# Reshaping a minibinder against RecX

The surface we are covering is a mostly helical patch on the regulatory protein RecX from Bacteroidota. It offers a tryptophan, phenylalanines, a few short loops and a mix of acidic and basic side chains.

Here is the target: MPKQLTPEKALDRAQWLCSQSEKCISDIKLKLTQWGIEPNEKQRIIDSLIADGFINEDRFAQTYARDKARFSKWGPRKIEIALRAKRINTETIEKALSCIQNIMSSDNLFEILSKKAKTVRYKDVYDLKSKLLRFGVSRGFDYGEVLNATEKIITHK

And here is our starting binder, 82 residues long: NKERVNYKFEKFERYVSRRLKDNPEILEEAQRILEFFKKEMLKLVDELENSEDDEEKREKLERKIRETARRLRRAIRRMLNQ

Predicted starting complex, target first:
Amino acid sequence: MPKQLTPEKALDRAQWLCSQSEKCISDIKLKLTQWGIEPNEKQRIIDSLIADGFINEDRFAQTYARDKARFSKWGPRKIEIALRAKRINTETIEKALSCIQNIMSSDNLFEILSKKAKTVRYKDVYDLKSKLLRFGVSRGFDYGEVLNATEKIITHK
Amino acid sequence: NKERVNYKFEKFERYVSRRLKDNPEILEEAQRILEFFKKEMLKLVDELENSEDDEEKREKLERKIRETARRLRRAIRRMLNQ
């Protein structure tokens, strides 16, 4: 059962949540809906959170992208899709992806795939190549870049 | 990074000021607690930035940062429940 809150309590709880970590508008809107907040009060609360600096979607997107690239080893395509699902606009997404270019480098992809190669089970070199290709693409990296890095790993260059 | 710490504490300070505006003695104590934890977090982040070559040390520092954040939240919640 979703918890019913007054608008005042919802604002307080939303401010607390935003103080603990960066939040985007869509995630807070979902919380407000779950707390039973009427649409007009929902928008008023969101506007207040933005005006007072509790929500900043540029800050959110840059933090999200950095964290996913660094800790989850996501490539740029997967990060972009996730940010679009959170309704972050294109300009903000592009800025966030540009901020993490060093994490997204081809050297970083090589290291990610090299580490995976040390832990994955495979029966021959063709099986290893296939598993690394699937892994890299599923993580949101460009197929051509994954293929290039995989071939370097297989040839031990 | 230092910028992320500064934004976190700006938001916490704004929240605490709103909740404790009618209790200036408790507000003053909460502000001292925030400043203490902000200094600790900035020190840990600075040490993390200077440890690029040691993955084990970096992971230890990241755990300390998370632990410090948990201690901060617990301390502030206790003050708010007074």

Every structure we discuss is predicted, and every verdict is computed from those models rather than measured. Each mutant is built on the current lead, initially the starting design, and compared with it.

1. We begin with p.Asn1Arg + p.Lys11Phe. The binder's Asn1 grazes target Arg66. Its Lys11, on helix 1, forms a salt bridge with target Glu22, hydrogen-bonds to the Cys18 backbone and rests against Phe54, near Arg59. The mutant ranks far lower, with no reliable docking. Phenylalanine can make neither polar bond, a plausible cause, though two swaps came together.

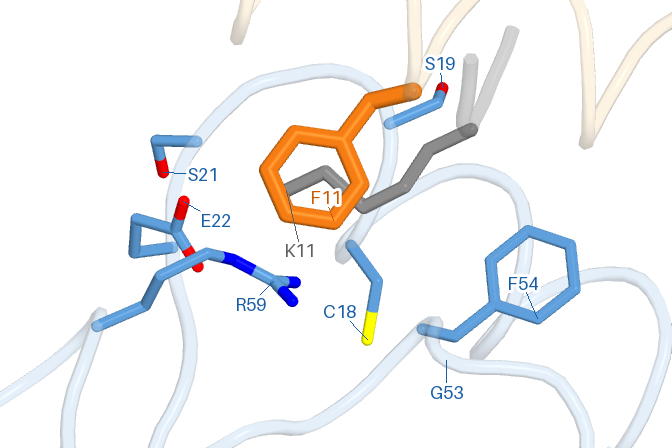
Here p.Lys11Phe appears beside target Cys18, Glu22 and Phe54, with the old side chain gray, the new one orange and target residues blue. Only one of the repeated predictions is pictured each time, with dashes for its possible hydrogen bonds; only those that persist from model to model count as bonds in the text.

2. Next comes p.Arg4Glu + p.Tyr7Arg, on helix 1. Arg4 pairs with target Asp67 near Arg66, while Tyr7 lies against target Arg59. This pair ranks far lower. Glu4 finds target Arg66, but Arg7 puts a positive charge beside Arg59, and binder Lys8 loses a hydrogen bond. Repulsion may outweigh the new salt bridge.

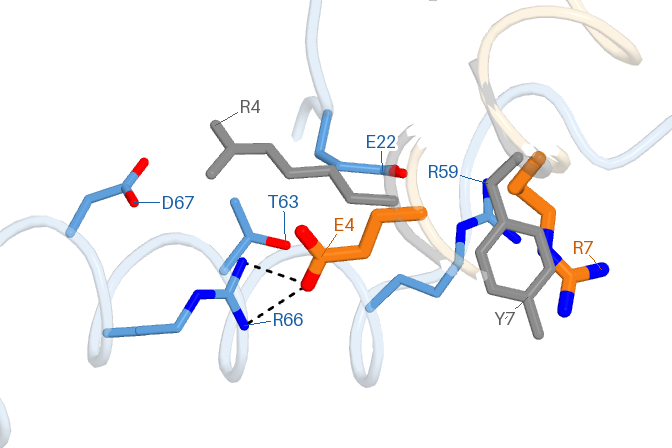
The swaps p.Arg4Glu + p.Tyr7Arg appear with target Arg59, Arg66 and Asp67.

3. Now take p.Arg4Lys + p.Tyr15Pro. Arg4 bridges to target Asp67; Tyr15 hydrogen-bonds to target Asp12 and nestles among Gln15, Trp16 and Phe54. It ranks far below the lead, and its placement is uncertain. Proline is my suspect, since it removes the ring and tends to break helices.

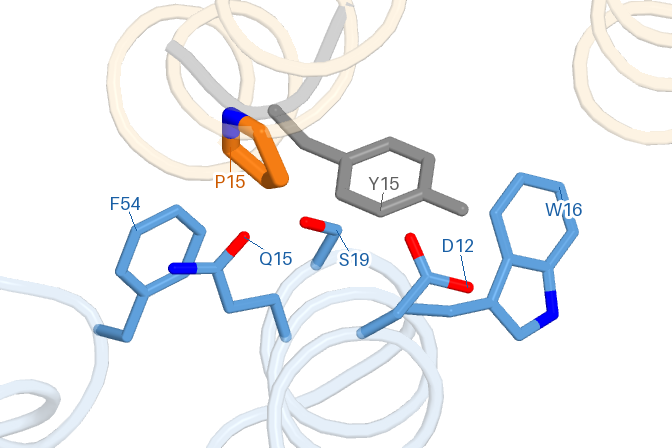
We see p.Tyr15Pro, overlaid on the lead's pose, with target Asp12, Trp16 and Phe54.

4. In p.Phe12Gln + p.Arg18Thr we stay on helix 1. Phe12 covers target Trp16 and Ser19, and Arg18 bonds with target Asp12 and Gln15. The result ranks lower. Gln12 keeps only Ser19, Thr18 makes no lasting contact, and binder Arg19 stops packing against Asp12. Either shortened side chain could be responsible.

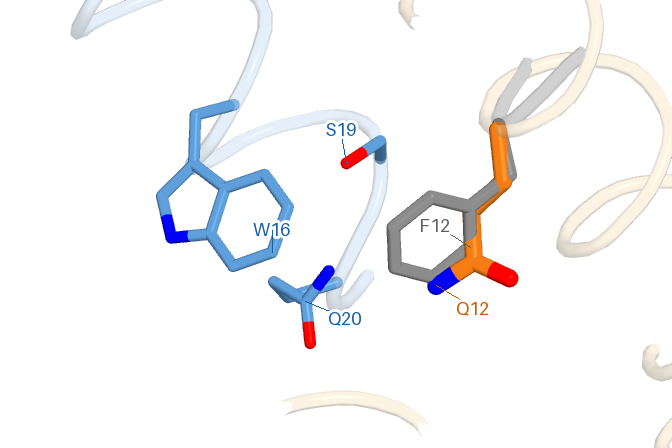
This is p.Phe12Gln beside target Trp16, Ser19 and Gln20.

5. Consider p.Lys11Asp + p.Glu62Tyr. Lys11 pairs with target Glu22, while Glu62, on helix 3, just brushes target Phe71. The mutant ranks much lower, and no dependable complex emerges. Aspartate would face Glu22 with a like charge, which may explain it, although the tyrosine is not tested alone.

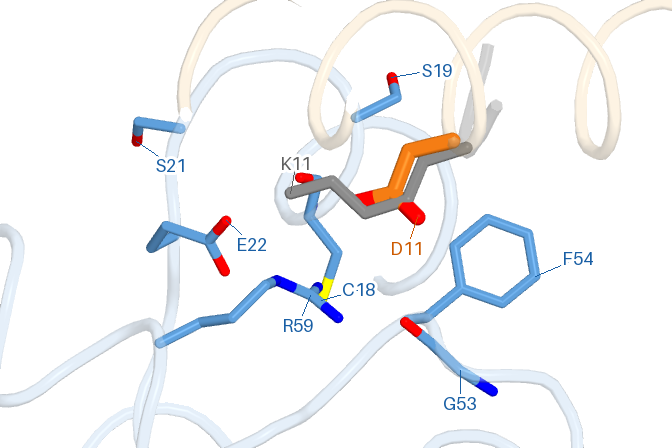
Target Cys18, Glu22 and Phe54 surround p.Lys11Asp.

6. We turn to p.Arg4Gln + p.Arg14Ile. Arg4 pairs with target Asp67; Arg14, further along helix 1, hydrogen-bonds to the target's Asp52 backbone and leans on Phe54. The rank is essentially unchanged. Gln4 hydrogen-bonds to target Thr63 and Ile14 still meets Phe54, perhaps making up for the lost bonds. We keep the starting design.

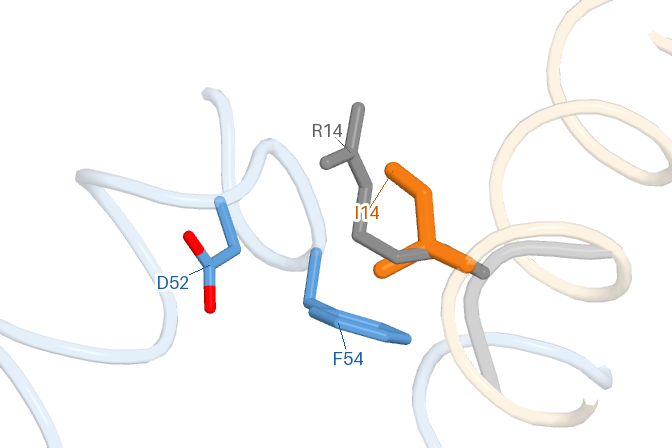
Here is p.Arg14Ile with target Asp52 and Phe54.

7. The mutant p.Arg4Lys + p.Glu49Ala alters the partner of target Asp67 and a helix 2 residue with no regular target contact. It ranks lower. Lys4 keeps the salt bridge and Ala49 stays off the interface, so the contacts leave this unexplained.

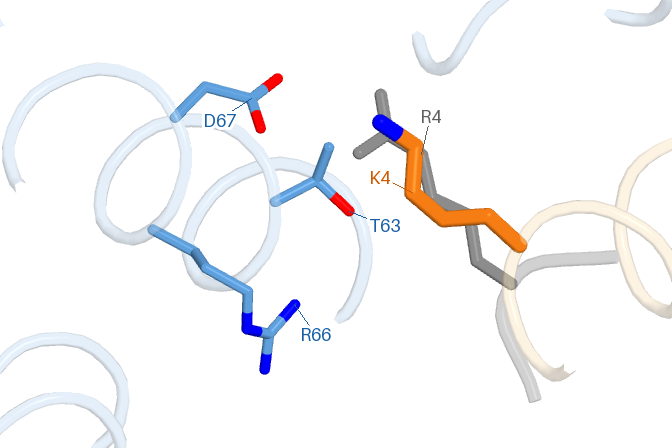
The swap p.Arg4Lys is drawn with target Thr63, Arg66 and Asp67.

8. On helix 3 we have p.Arg73His + p.Arg77Met. Both arginines lie against target Trp16, and Arg73 also reaches target Gln20. Together the swaps rank lower. The new side chains touch the same residues, so the cause is unclear; possibly arginine's flat, charged end suits the tryptophan ring.

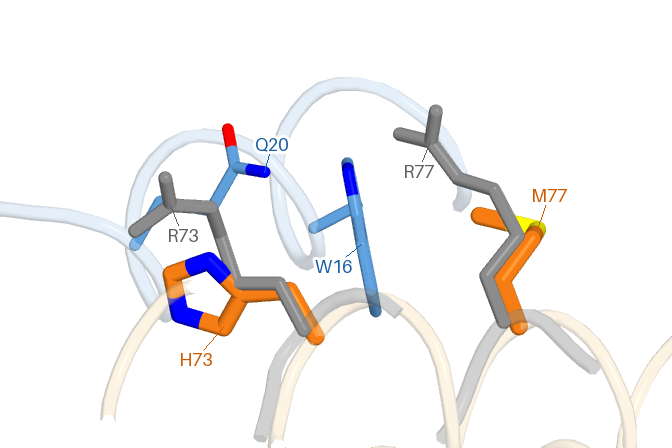
Target Trp16 and Gln20 accompany p.Arg73His + p.Arg77Met.

9. The single swap p.Ile76Leu changes another helix 3 neighbor of target Trp16. This mutant ranks higher and becomes the current lead. Leu76 meets the same tryptophan. Moving the side chain's branch away from the backbone may improve the fit, and leucine generally suits helices better.

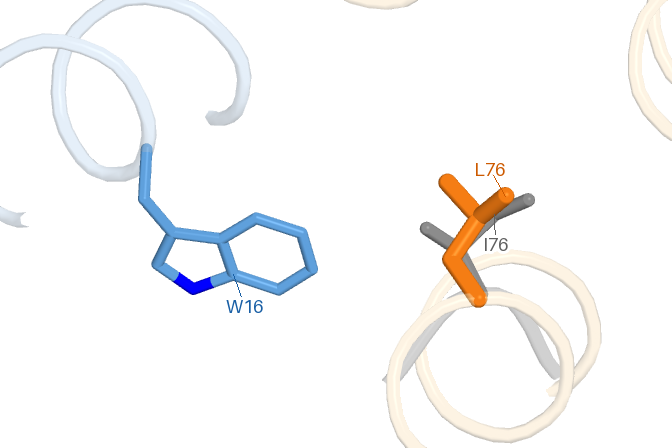
We see p.Ile76Leu next to target Trp16.

10. With Leu76 carried forward, we try p.Arg18Gln + p.Arg77Lys. Arg18 engages target Asp12 and Gln15, and Arg77 flanks target Trp16. The combination ranks lower. Gln18 hydrogen-bonds to target Gln15 and Asp52 but forms no salt bridge, while Lys77 stays on Trp16. The lost charge may matter, though either swap could contribute.

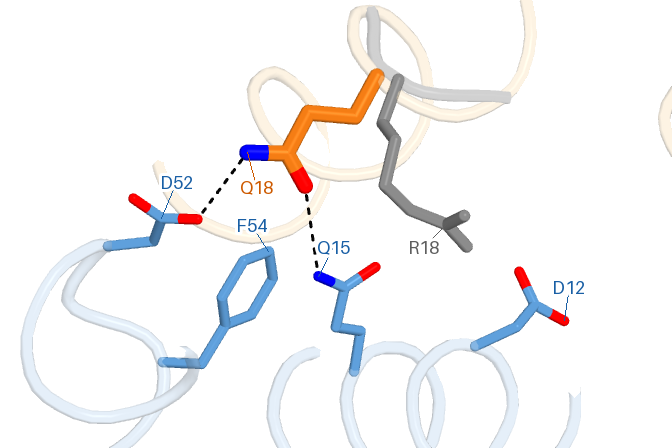
This view shows p.Arg18Gln with target Asp12, Gln15 and Asp52.

11. Now p.Lys11Phe comes alone. In this lead, Lys11 bonds with target Glu22 and the Cys18 backbone, and also touches Ser19 and Phe54. The mutant ranks far lower, without a trustworthy pose. So this swap suffices for the damage, presumably because the site needs a charged hydrogen-bond donor.

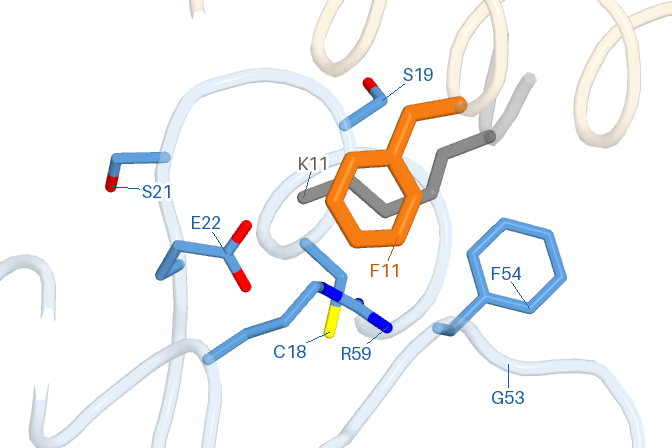
The swap p.Lys11Phe sits among target Cys18, Ser19, Glu22 and Phe54.

12. With p.Arg18Glu, we reverse the charge that pairs with target Asp12. This ranks far below the lead, and the binder cannot be placed with confidence. The likely reason is that two carboxylates now repel where opposite charges attracted.

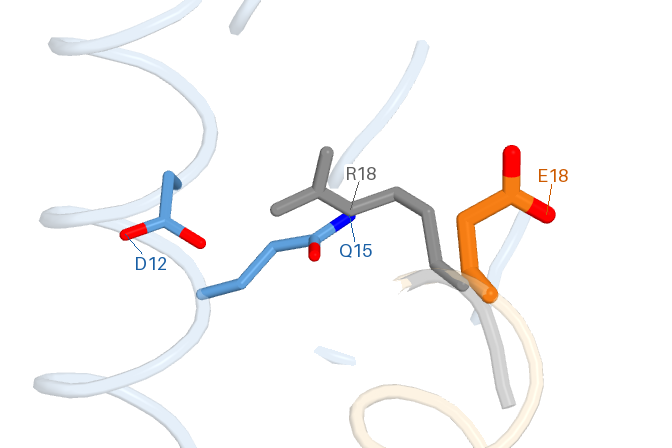
Overlaid on the lead's pose, p.Arg18Glu appears with target Asp12 and Gln15.

13. Next is p.Lys11Arg + p.Arg77Glu. Lys11 links target Cys18 and Glu22, and Arg77 rests on target Trp16. The mutant ranks much lower. Arg11 bonds instead to the target backbone at Ser19 and Gln20, with no salt bridge, and Glu77 leaves Trp16. Binder Tyr7, Lys8 and Arg14 lose contacts while others form. Helix 1 seems to shift, suggesting that charge alone is insufficient at position 11, though Glu77 may share the blame.

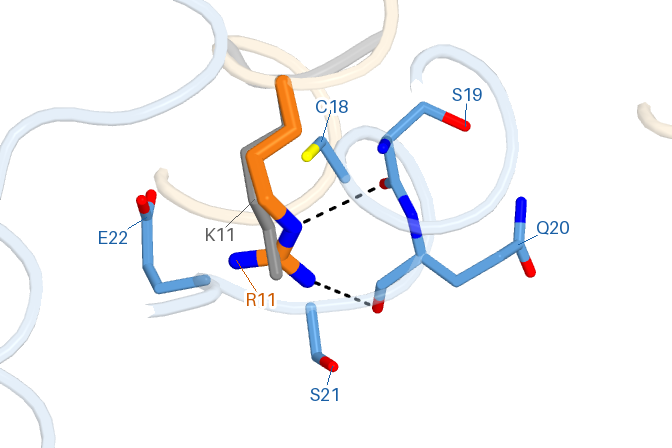
With the old binder laid onto the new pose, p.Lys11Arg appears beside target Ser19, Gln20 and Glu22.

14. At the binder's N-terminus we make p.Asn1His + p.Arg4Gln. Asn1 skims target Arg66, and Arg4 bridges to target Asp67. This one ranks about level with the lead, which stays. His1 settles against Arg66 and Gln4 bonds to target Thr63, so that salt bridge again looks replaceable.

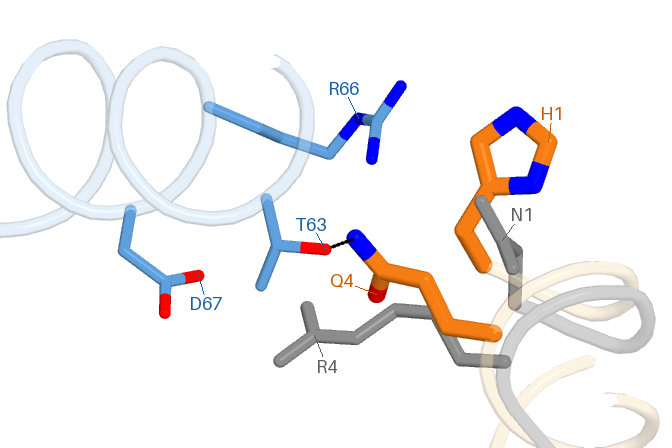
Target Thr63, Arg66 and Asp67 are shown with p.Asn1His + p.Arg4Gln.

15. In p.Arg4Gln + p.Arg73Met, one arginine starts at target Asp67, the other against target Trp16 and Gln20. The pair ranks lower. Gln4 finds target Thr63, and Met73 keeps both neighbors. Since Gln4 is tolerated in two other mutants, losing Arg73 is the likelier cause.

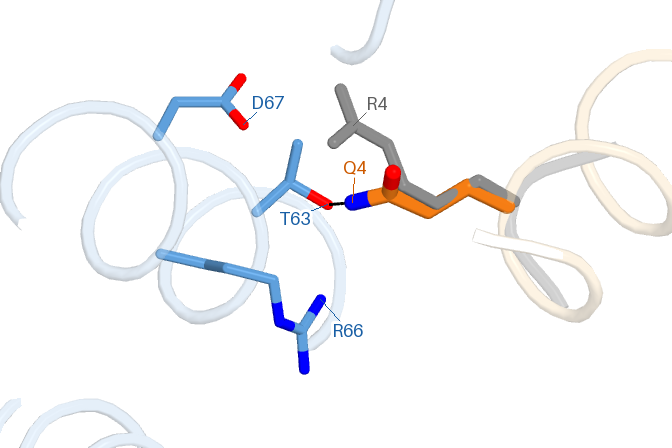
Here p.Arg4Gln is drawn near target Thr63, Arg66 and Asp67.

16. The swap p.Leu48Met changes a helix 2 residue that has no consistent target partner. The rank hardly moves, and we keep the lead. Met48 also stays off the target, and one hydrophobic side chain probably stands in for the other.

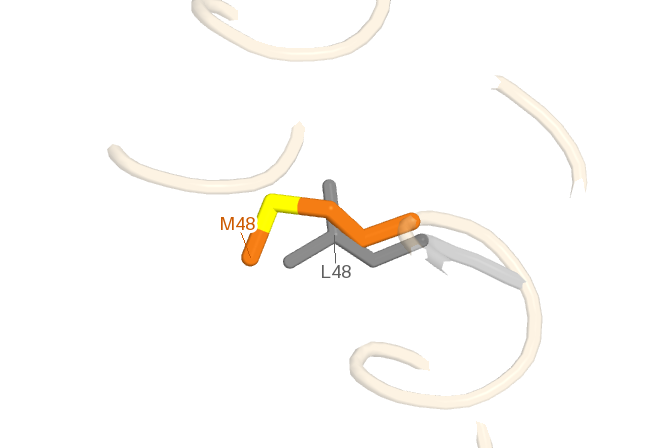
This close-up shows p.Leu48Met on the binder.

17. Now consider p.Lys8Met + p.Glu55Asp. Lys8, on helix 1, hydrogen-bonds to the backbone of target Gln20; Glu55, on helix 3, has no stable target contact. The mutant ranks higher and takes the lead. Met8 only grazes target Ser19 and Gln20, and Asp55 gains no partner. The contacts do not explain the gain, and we cannot credit either swap alone.

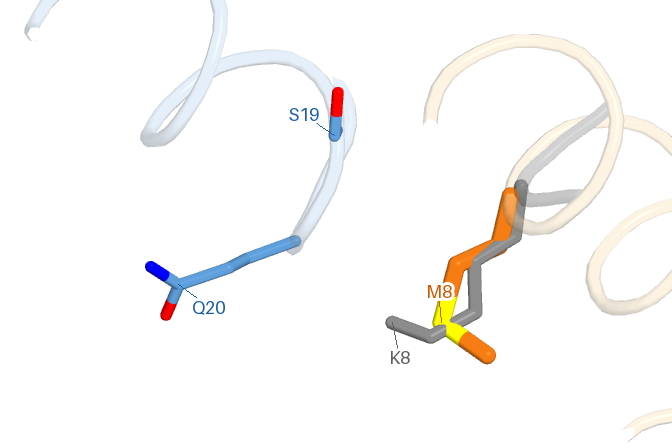
We see p.Lys8Met beside target Ser19 and Gln20.

Our best design is therefore p.Lys8Met + p.Glu55Asp + p.Ile76Leu. It ranks far higher than the start, and its interface is confidently predicted.

Its sequence is: NKERVNYMFEKFERYVSRRLKDNPEILEEAQRILEFFKKEMLKLVDELENSEDDDEKREKLERKIRETARRLRRALRRMLNQ

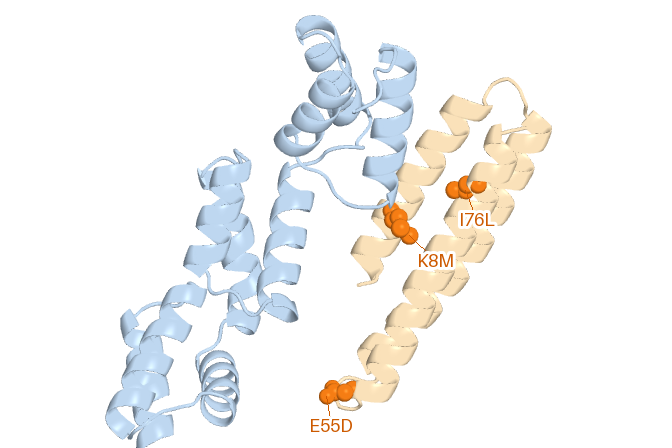
The whole complex shows the target in pale blue and the binder in pale orange, with side chains changed from the start as orange spheres.

So what does RecX want? The predictions favor a first helix carrying lysine at 11, to reach target Glu22 and the Cys18 backbone, and aromatic rings at 12 and 15, against target Trp16 and, for Tyr15, Phe54. They favor arginines at binder positions 18 and 19, near target Asp12, although in the final model only Arg19 holds that salt bridge and Arg18 simply rests on target Gln15. On helix 3, they favor Leu76, with Arg73 and Arg77 beside it around target Trp16.

There appears to be more freedom at binder positions 1, 4, 14 and 48, and the Lys8 hydrogen bond looks dispensable. For predicted binding, avoid replacing Lys11, even with arginine, and avoid an acid at 18. The paired swaps also caution against proline in helix 1, a positive charge facing target Arg59, and trading away the arginines that flank the target's tryptophan.